The target is a site-specific integrase from Eubacteriales.

Target sequence: MQLLNEYIEYIKSIRKLTENTVSSYFIDIKKYLTYIENKSINLFESTENDIISYIIELEKNNVSTATISRSISSIKSFYEYLFLNRYIESNISKNIKKPKIEKKRNRYFKFKRNRGFTRFS

Starting antibody Fv, with heavy chain (HC) and light chain (LC) each numbered sequentially: VH: EVQLVQSGAEVKKPGESLKISCKGSGYAFTDYVIGWVRQMPGKGLEWMGDIDPKRLKTYYSEKFKVQVTISADKSISTAYLQWSSLKASDTAMYYCARIKNDETNEFDYWGQGTLVTVSS VL: DIVMTQTPLSLSVTPGQPASISCRSSQSLLSSNGNSRLHWYLQKPGQSPQLLIYEASNRFEGVPDRFSGSGSGTDFTLKISRVEAEDVGVYYCMQTVEIPFTFGQGTKVEIK

The predicted pose of the binder on its target:
Amino acid sequence: MQLLNEYIEYIKSIRKLTENTVSSYFIDIKKYLTYIENKSINLFESTENDIISYIIELEKNNVSTATISRSISSIKSFYEYLFLNRYIESNISKNIKKPKIEKKRNRYFKFKRNRGFTRFS
Amino acid sequence: EVQLVQSGAEVKKPGESLKISCKGSGYAFTDYVIGWVRQMPGKGLEWMGDIDPKRLKTYYSEKFKVQVTISADKSISTAYLQWSSLKASDTAMYYCARIKNDETNEFDYWGQGTLVTVSS
Amino acid sequence: DIVMTQTPLSLSVTPGQPASISCRSSQSLLSSNGNSRLHWYLQKPGQSPQLLIYEASNRFEGVPDRFSGSGSGTDFTLKISRVEAEDVGVYYCMQTVEIPFTFGQGTKVEIK
Repeated sequence: MQLLNEYIEYIKSIRKLTENTVSSYFIDIKKYLTYIENKSINLFESTENDIISYIIELEKNNVSTATISRSISSIKSFYEYLFLNRYIESNISKNIKKPKIEKKRNRYFKFKRNRGFTRFS
Repeated sequence: EVQLVQSGAEVKKPGESLKISCKGSGYAFTDYVIGWVRQMPGKGLEWMGDIDPKRLKTYYSEKFKVQVTISADKSISTAYLQWSSLKASDTAMYYCARIKNDETNEFDYWGQGTLVTVSS
Repeated sequence: DIVMTQTPLSLSVTPGQPASISCRSSQSLLSSNGNSRLHWYLQKPGQSPQLLIYEASNRFEGVPDRFSGSGSGTDFTLKISRVEAEDVGVYYCMQTVEIPFTFGQGTKVEIK
């Protein structure tokens, strides 16, 4: 995980991302790297399908759409860093799409009118 | 002041070897990638490949991958482009350029160019 | 490979008049940070290329403010608000989102 620390230093010092964003990206990328390590996948030989398989795993575990979207953002940023620094010859995450945030009125939005149970932002 | 100074013009015959140089100054040489760009007479610009002097990692365009070798010597802040066997079709202007690879990948400073003429 | 297409290929401009150059890519040039990896260069007669605009709209240091860039994704424009004699040369757009990095064919700008 020396490479993850190198990347974290880059997004702190060069891109100057906020403390909250840096912490979130660290957590997301570390989970992804643990996943591919457990699958015996070499990071530098990983493929788009390896990322897609991870996203499917998150969906199977009922991870929220917002968390999946953030995980995709952090993974794309990490692979872009690898590309920019000549670790890999292409950003294999380039075509991975975030899930669309669905704006629909559901029962949780109605709970806001019923005291203490509504979520609306 | 950032400068990239290239070696002088070359006149060669087909089959000869050649190594041209690009010396960077005025910046931390290993913090930037050095790229090579070909311009054939009267034509546009073609990226040939590049090298990260810190990691000694190279990218090549598939078109040039077996035709040239890109290298660097960080102790003298110099990148190289070399041919083992020149062809007449290698006649062109060759530029080196510094690549800001921190996020944007633009080619910000360019050498003056090295004209290579290959003829019998 | 990403194909970069410039229009027009040649432009003759009266001094003091505006000029506009279009660049289109065959694929999106967006990076993960949402910025387009599209850069504009000027090669004056007998000189090396020089950077004008990076990431579609950012002027490189020392570039006069009469140069501006716009666009995102696949469609990009370089504008010169008032062309001067020193602006003569060939303008290139270039993408650096994936290898091989590719240039447009060039747009030759002349003073008439």

All structures and outcomes here are computed predictions, untested at the bench.

Step 1 is HC V33D, in CDR-H1, where the valine rests against target R86. Computed binding falls sharply from the starting design, our first reference. With no reliable pose to inspect, we can only guess that a charge fits poorly where the valine offered nonpolar contact.

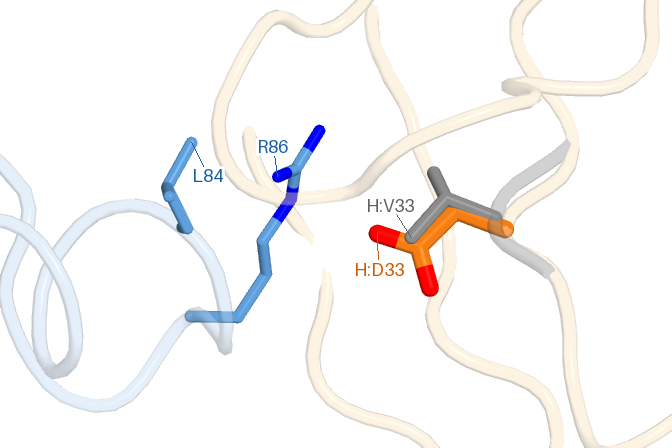
HC V33D overlaid on the earlier pose near target L84 and R86, with the old side chain gray, the new one orange and target residues blue. Throughout, dashed lines are the polar contacts of just the one model drawn; the description keeps to bonds found in a majority of the models.

Step 2 tries LC R37K+T96F. The arginine forms a salt bridge with target E80, and the threonine grazes target F83. Computed binding hardly moves. Neither new side chain holds a contact, which suggests that this bridge is dispensable.

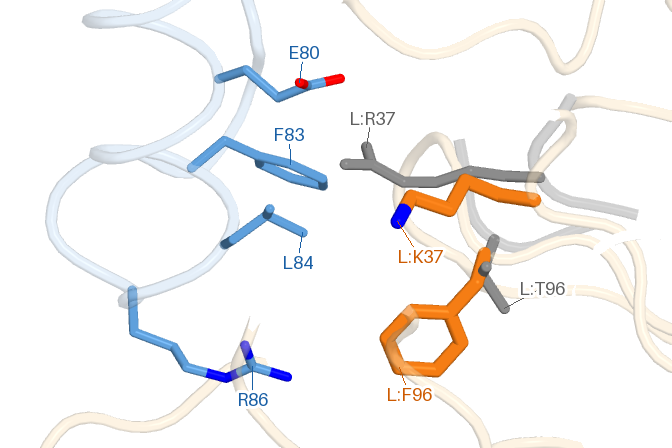
LC R37K+T96F with target E80, F83, L84 and R86.

Step 3 is HC D52N + LC E98Q. The aspartate lies at the edge of target N85 and R86, while the glutamate pairs with target K94. Computed binding goes up, and this becomes the reference. HC N52 hydrogen-bonds to the target's N85 backbone and leans on R86. LC Q98 trades its salt bridge for contact with target S90, and LC I99 gains a backbone hydrogen bond with target E89. Neutral amides may fit here better than acids, though either swap could be responsible.

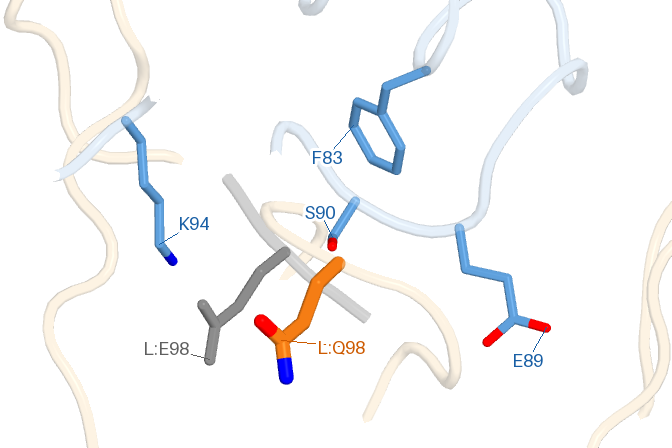
LC E98Q with target F83, E89, S90 and K94.

Step 4, HC R55T, replaces a CDR-H2 arginine that salt-bridges to target E6 and hydrogen-bonds to target Y81, N85 and Y87. Computed binding stays level. Threonine only brushes target Y87, so that polar network seems worth less than it looks.

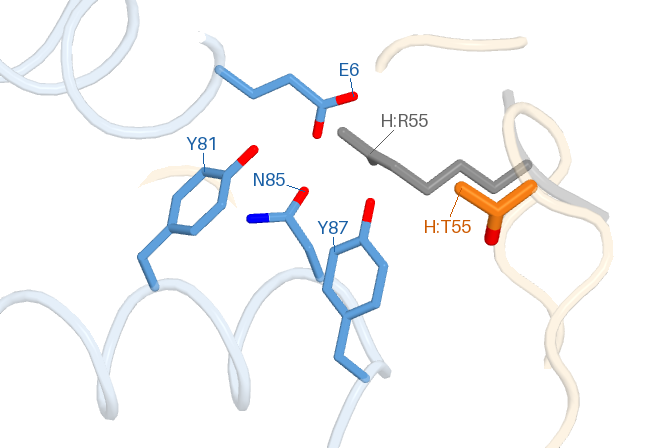
HC R55T with target E6, Y81, N85 and Y87.

Step 5 is HC D102Y, in CDR-H3. The aspartate touches target I14, and its backbone hydrogen-bonds to target Y10. Computed binding goes down. Tyrosine keeps the backbone bond but loses I14, and neighboring HC E103 loses its salt bridge to target R15. The ring may be an awkward shape for this spot.

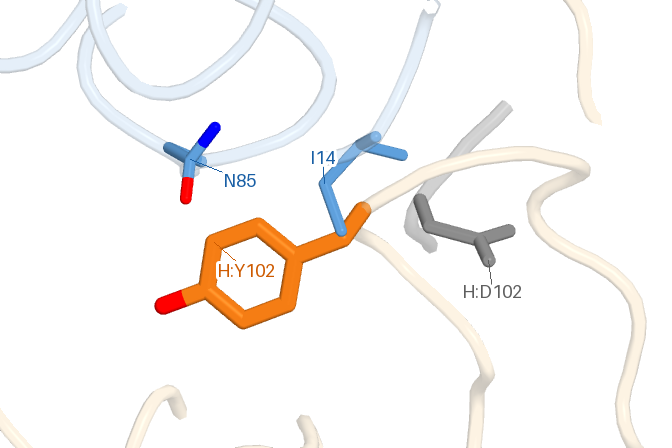
HC D102Y with target I14 and N85.

Step 6, HC I99D, changes a CDR-H3 isoleucine that just reaches target R86. The result is a steep drop in computed binding. The aspartate does form a salt bridge with R86, but HC N52 loses its contact there, and nearby hydrogen bonds rearrange. Stripping water from the new charge probably costs more than the bridge repays.

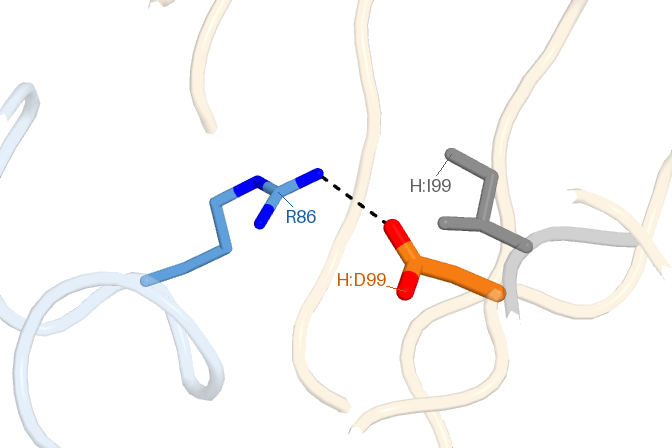
HC I99D with target R86.

Step 7 is HC R55S + LC F101N, changing the arginine that reaches target E6, Y81, N85 and Y87, and a CDR-L3 ring lying against target F83 and R86. Computed binding declines. The serine only skims Y87, and the asparagine only skims R86. Since threonine is tolerated at HC 55, the missing ring is the likelier cause.

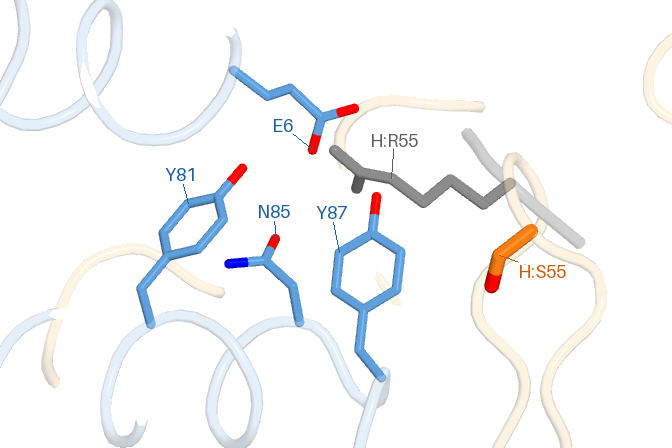
HC R55S with target E6, Y81, N85 and Y87.

Step 8 tries HC D50G + LC I99L. The aspartate salt-bridges to target R86, and the isoleucine meets target E89 through packing and a backbone hydrogen bond. Computed binding plunges, and no dependable pose emerges. Losing R86's charge partner is a plausible reason, but the leucine may contribute too.

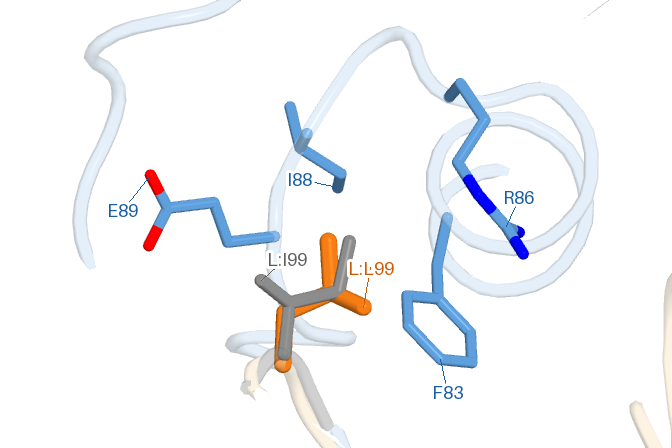
LC I99L overlaid on the earlier pose, with target F83, R86, I88 and E89.

Step 9 is HC D102L + LC R37W. The aspartate contacts target Y10 and I14, and the arginine pairs with target E80. Computed binding rises, and both swaps join the reference. Leucine keeps the backbone bond and nestles against target Y10, I14 and N85, while tryptophan covers target E80, F83 and L84. Both appear to bury nonpolar surface on the target's helices, though their shares of the gain can't be separated.

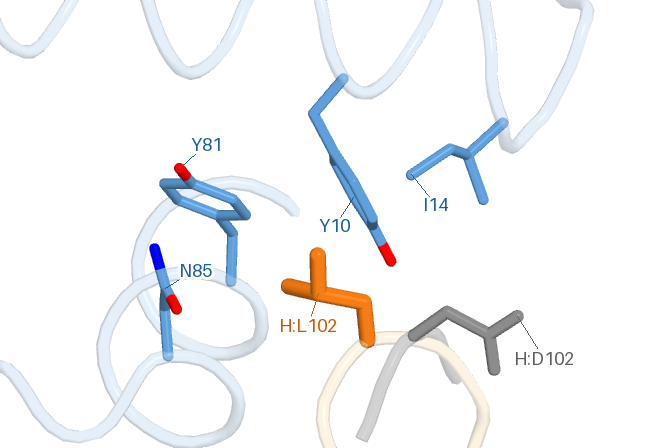
HC D102L with target Y10, I14, Y81 and N85.

Step 10, LC S31Y+T96F, enlarges two residues in faint contact with target E80 and F83, respectively. Computed binding goes down a long way. Tyrosine now presses on E80 and phenylalanine still only grazes F83, while HC R55 loses its bonds to the backbone of target N85 and R86. Crowding may be the trouble. LC T96F was part of a harmless pair in step 2, but that was before LC W37 added its bulk, so either swap could be at fault.

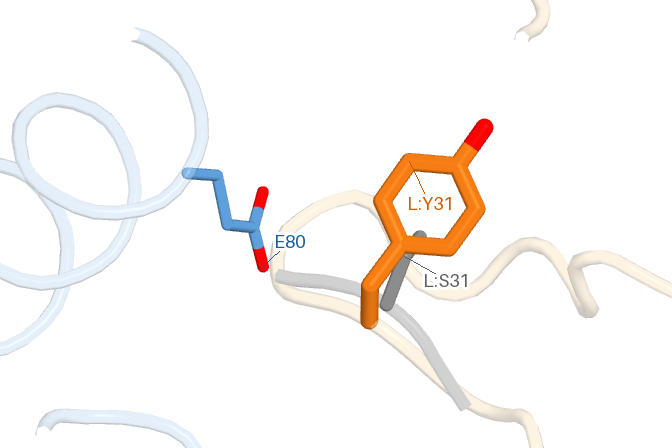
LC S31Y with target E80.

Step 11 is HC E103M + LC F101L. The glutamate's backbone hydrogen-bonds to target R15, and the phenylalanine now sits lightly against target F83 and R86. There is a large loss in computed binding. Methionine gives up that bond and scarcely reaches target I14 and L84, and leucine keeps only a trace of contact with R86. HC V33 and N52 also slip off R86, so the pair may loosen the fit around it.

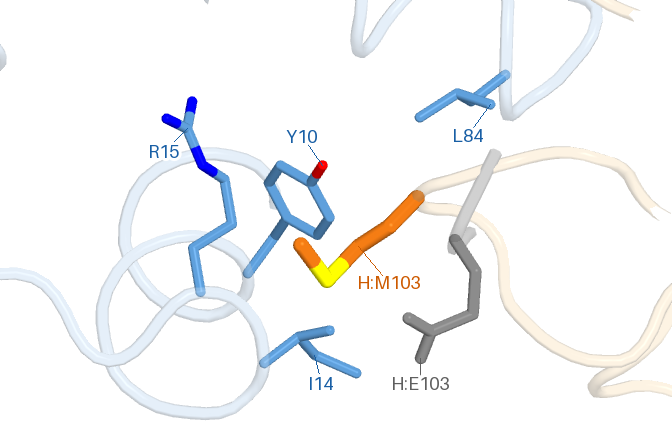
HC E103M with target Y10, I14, R15 and L84.

Step 12, HC P53I, replaces a CDR-H2 proline with no stable target contact. Computed binding is essentially unchanged, and the reference stands. Although HC N52 gains a hydrogen bond to target N85, the isoleucine stays off the target, which probably explains the indifference.

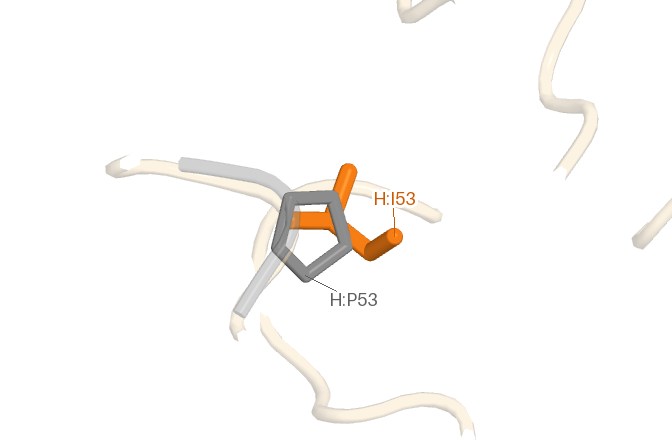
HC P53I, with the old binder overlaid on the new pose and no target residue close enough to draw.

Step 13 is HC L102Y, where the leucine lies against target Y10, I14 and N85. Computed binding drops heavily. Tyrosine keeps Y10 and reaches target S121 but lets go of I14 and N85. As in step 5, the ring seems unable to settle against I14.

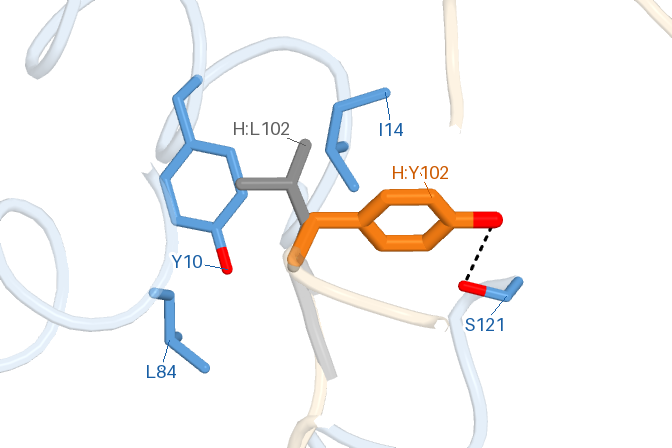
HC L102Y, with the old binder overlaid on the new pose, near target Y10, I14, L84 and S121.

Step 14 tries HC L102F + LC S32Y, changing that same leucine and a CDR-L1 serine that touches target K76 and hydrogen-bonds to target E80. Computed binding lands far below the reference. Phenylalanine retains target I14 but stops packing against Y10 and N85. Tyrosine spreads over target K76, S77 and E80 without the serine's hydrogen bonds. Either loss could matter.

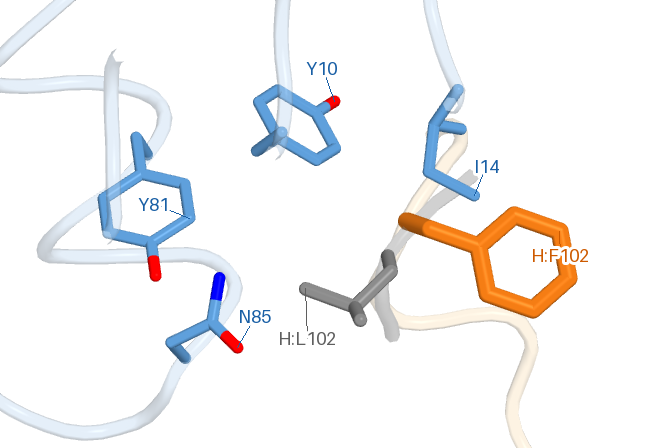
HC L102F with target Y10, I14, Y81 and N85.

Step 15, HC E106R, reverses the charge of a CDR-H3 residue with no lasting target contact. Computed binding goes up, making this the reference. The arginine has no lasting contact either, but HC L102 picks up target L84 and loses its backbone bond to target Y10. The contacts don't clearly explain the gain; loop shape or overall charge may be involved.

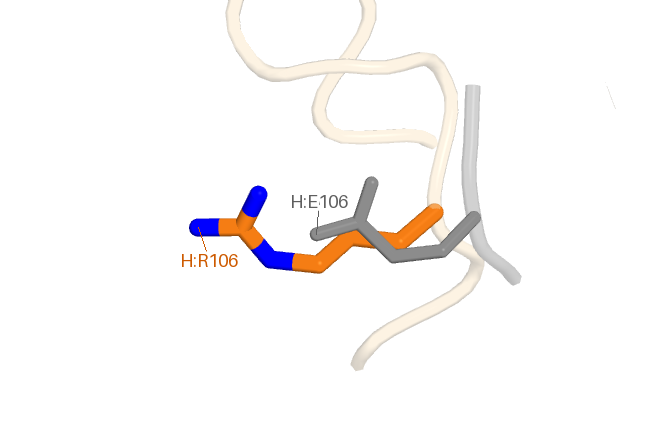
HC E106R, with no target residue close enough to draw.

Step 16 is HC Y59W, in CDR-H2, where the tyrosine hydrogen-bonds to the target backbone from R86 to E89. Computed binding holds about steady, so the swap is left out. Tryptophan loses those bonds but lies against target F83, R86 and E89, and its broader surface perhaps compensates.

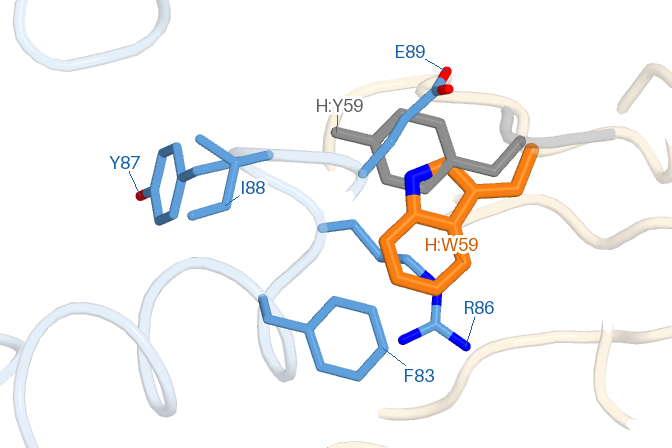
HC Y59W with target F83, R86, Y87, I88 and E89.

The best design comes from step 15. It carries HC D52N+D102L+E106R and LC R37W+E98Q, and its computed binding is far above the starting design's.

Final sequence: VH: EVQLVQSGAEVKKPGESLKISCKGSGYAFTDYVIGWVRQMPGKGLEWMGDINPKRLKTYYSEKFKVQVTISADKSISTAYLQWSSLKASDTAMYYCARIKNLETNRFDYWGQGTLVTVSS VL: DIVMTQTPLSLSVTPGQPASISCRSSQSLLSSNGNSWLHWYLQKPGQSPQLLIYEASNRFEGVPDRFSGSGSGTDFTLKISRVEAEDVGVYYCMQTVQIPFTFGQGTKVEIK

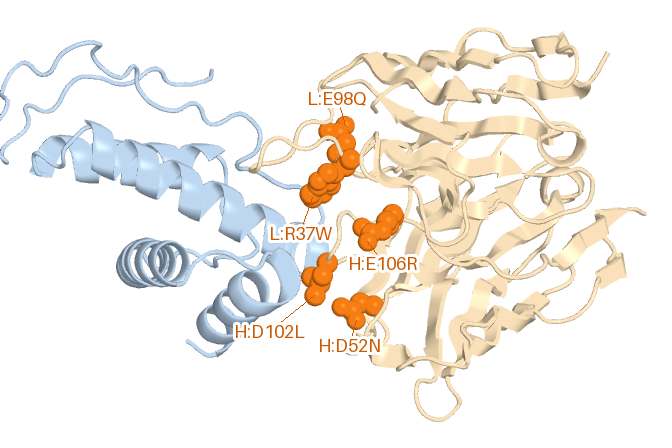
The final complex, with the target pale blue, the binder pale orange and side chains that differ from the start as orange spheres.

The predictions favor a binder that cradles target R86, with an acid at HC 50, nonpolar residues at HC 33 and 99, and a neutral amide at HC 52. On the target's helices they favor hydrophobic cover: leucine at HC 102 against Y10, I14 and L84, and tryptophan at LC 37 across E80, F83 and L84. An aromatic at HC 59, glutamine at LC 98 and arginine at HC 106 round out the design. LC F101 and the small, hydrogen-bonding LC S32 look worth keeping, though like several of these preferences, that rests on paired swaps.

The predictions argue against extra acids around target R86, aromatic rings at HC 102 and probably more bulk at LC 31 and 32. A salt bridge alone is a poor guide here: several disappear at no computed cost, and the one added at HC 99 comes with a large predicted loss.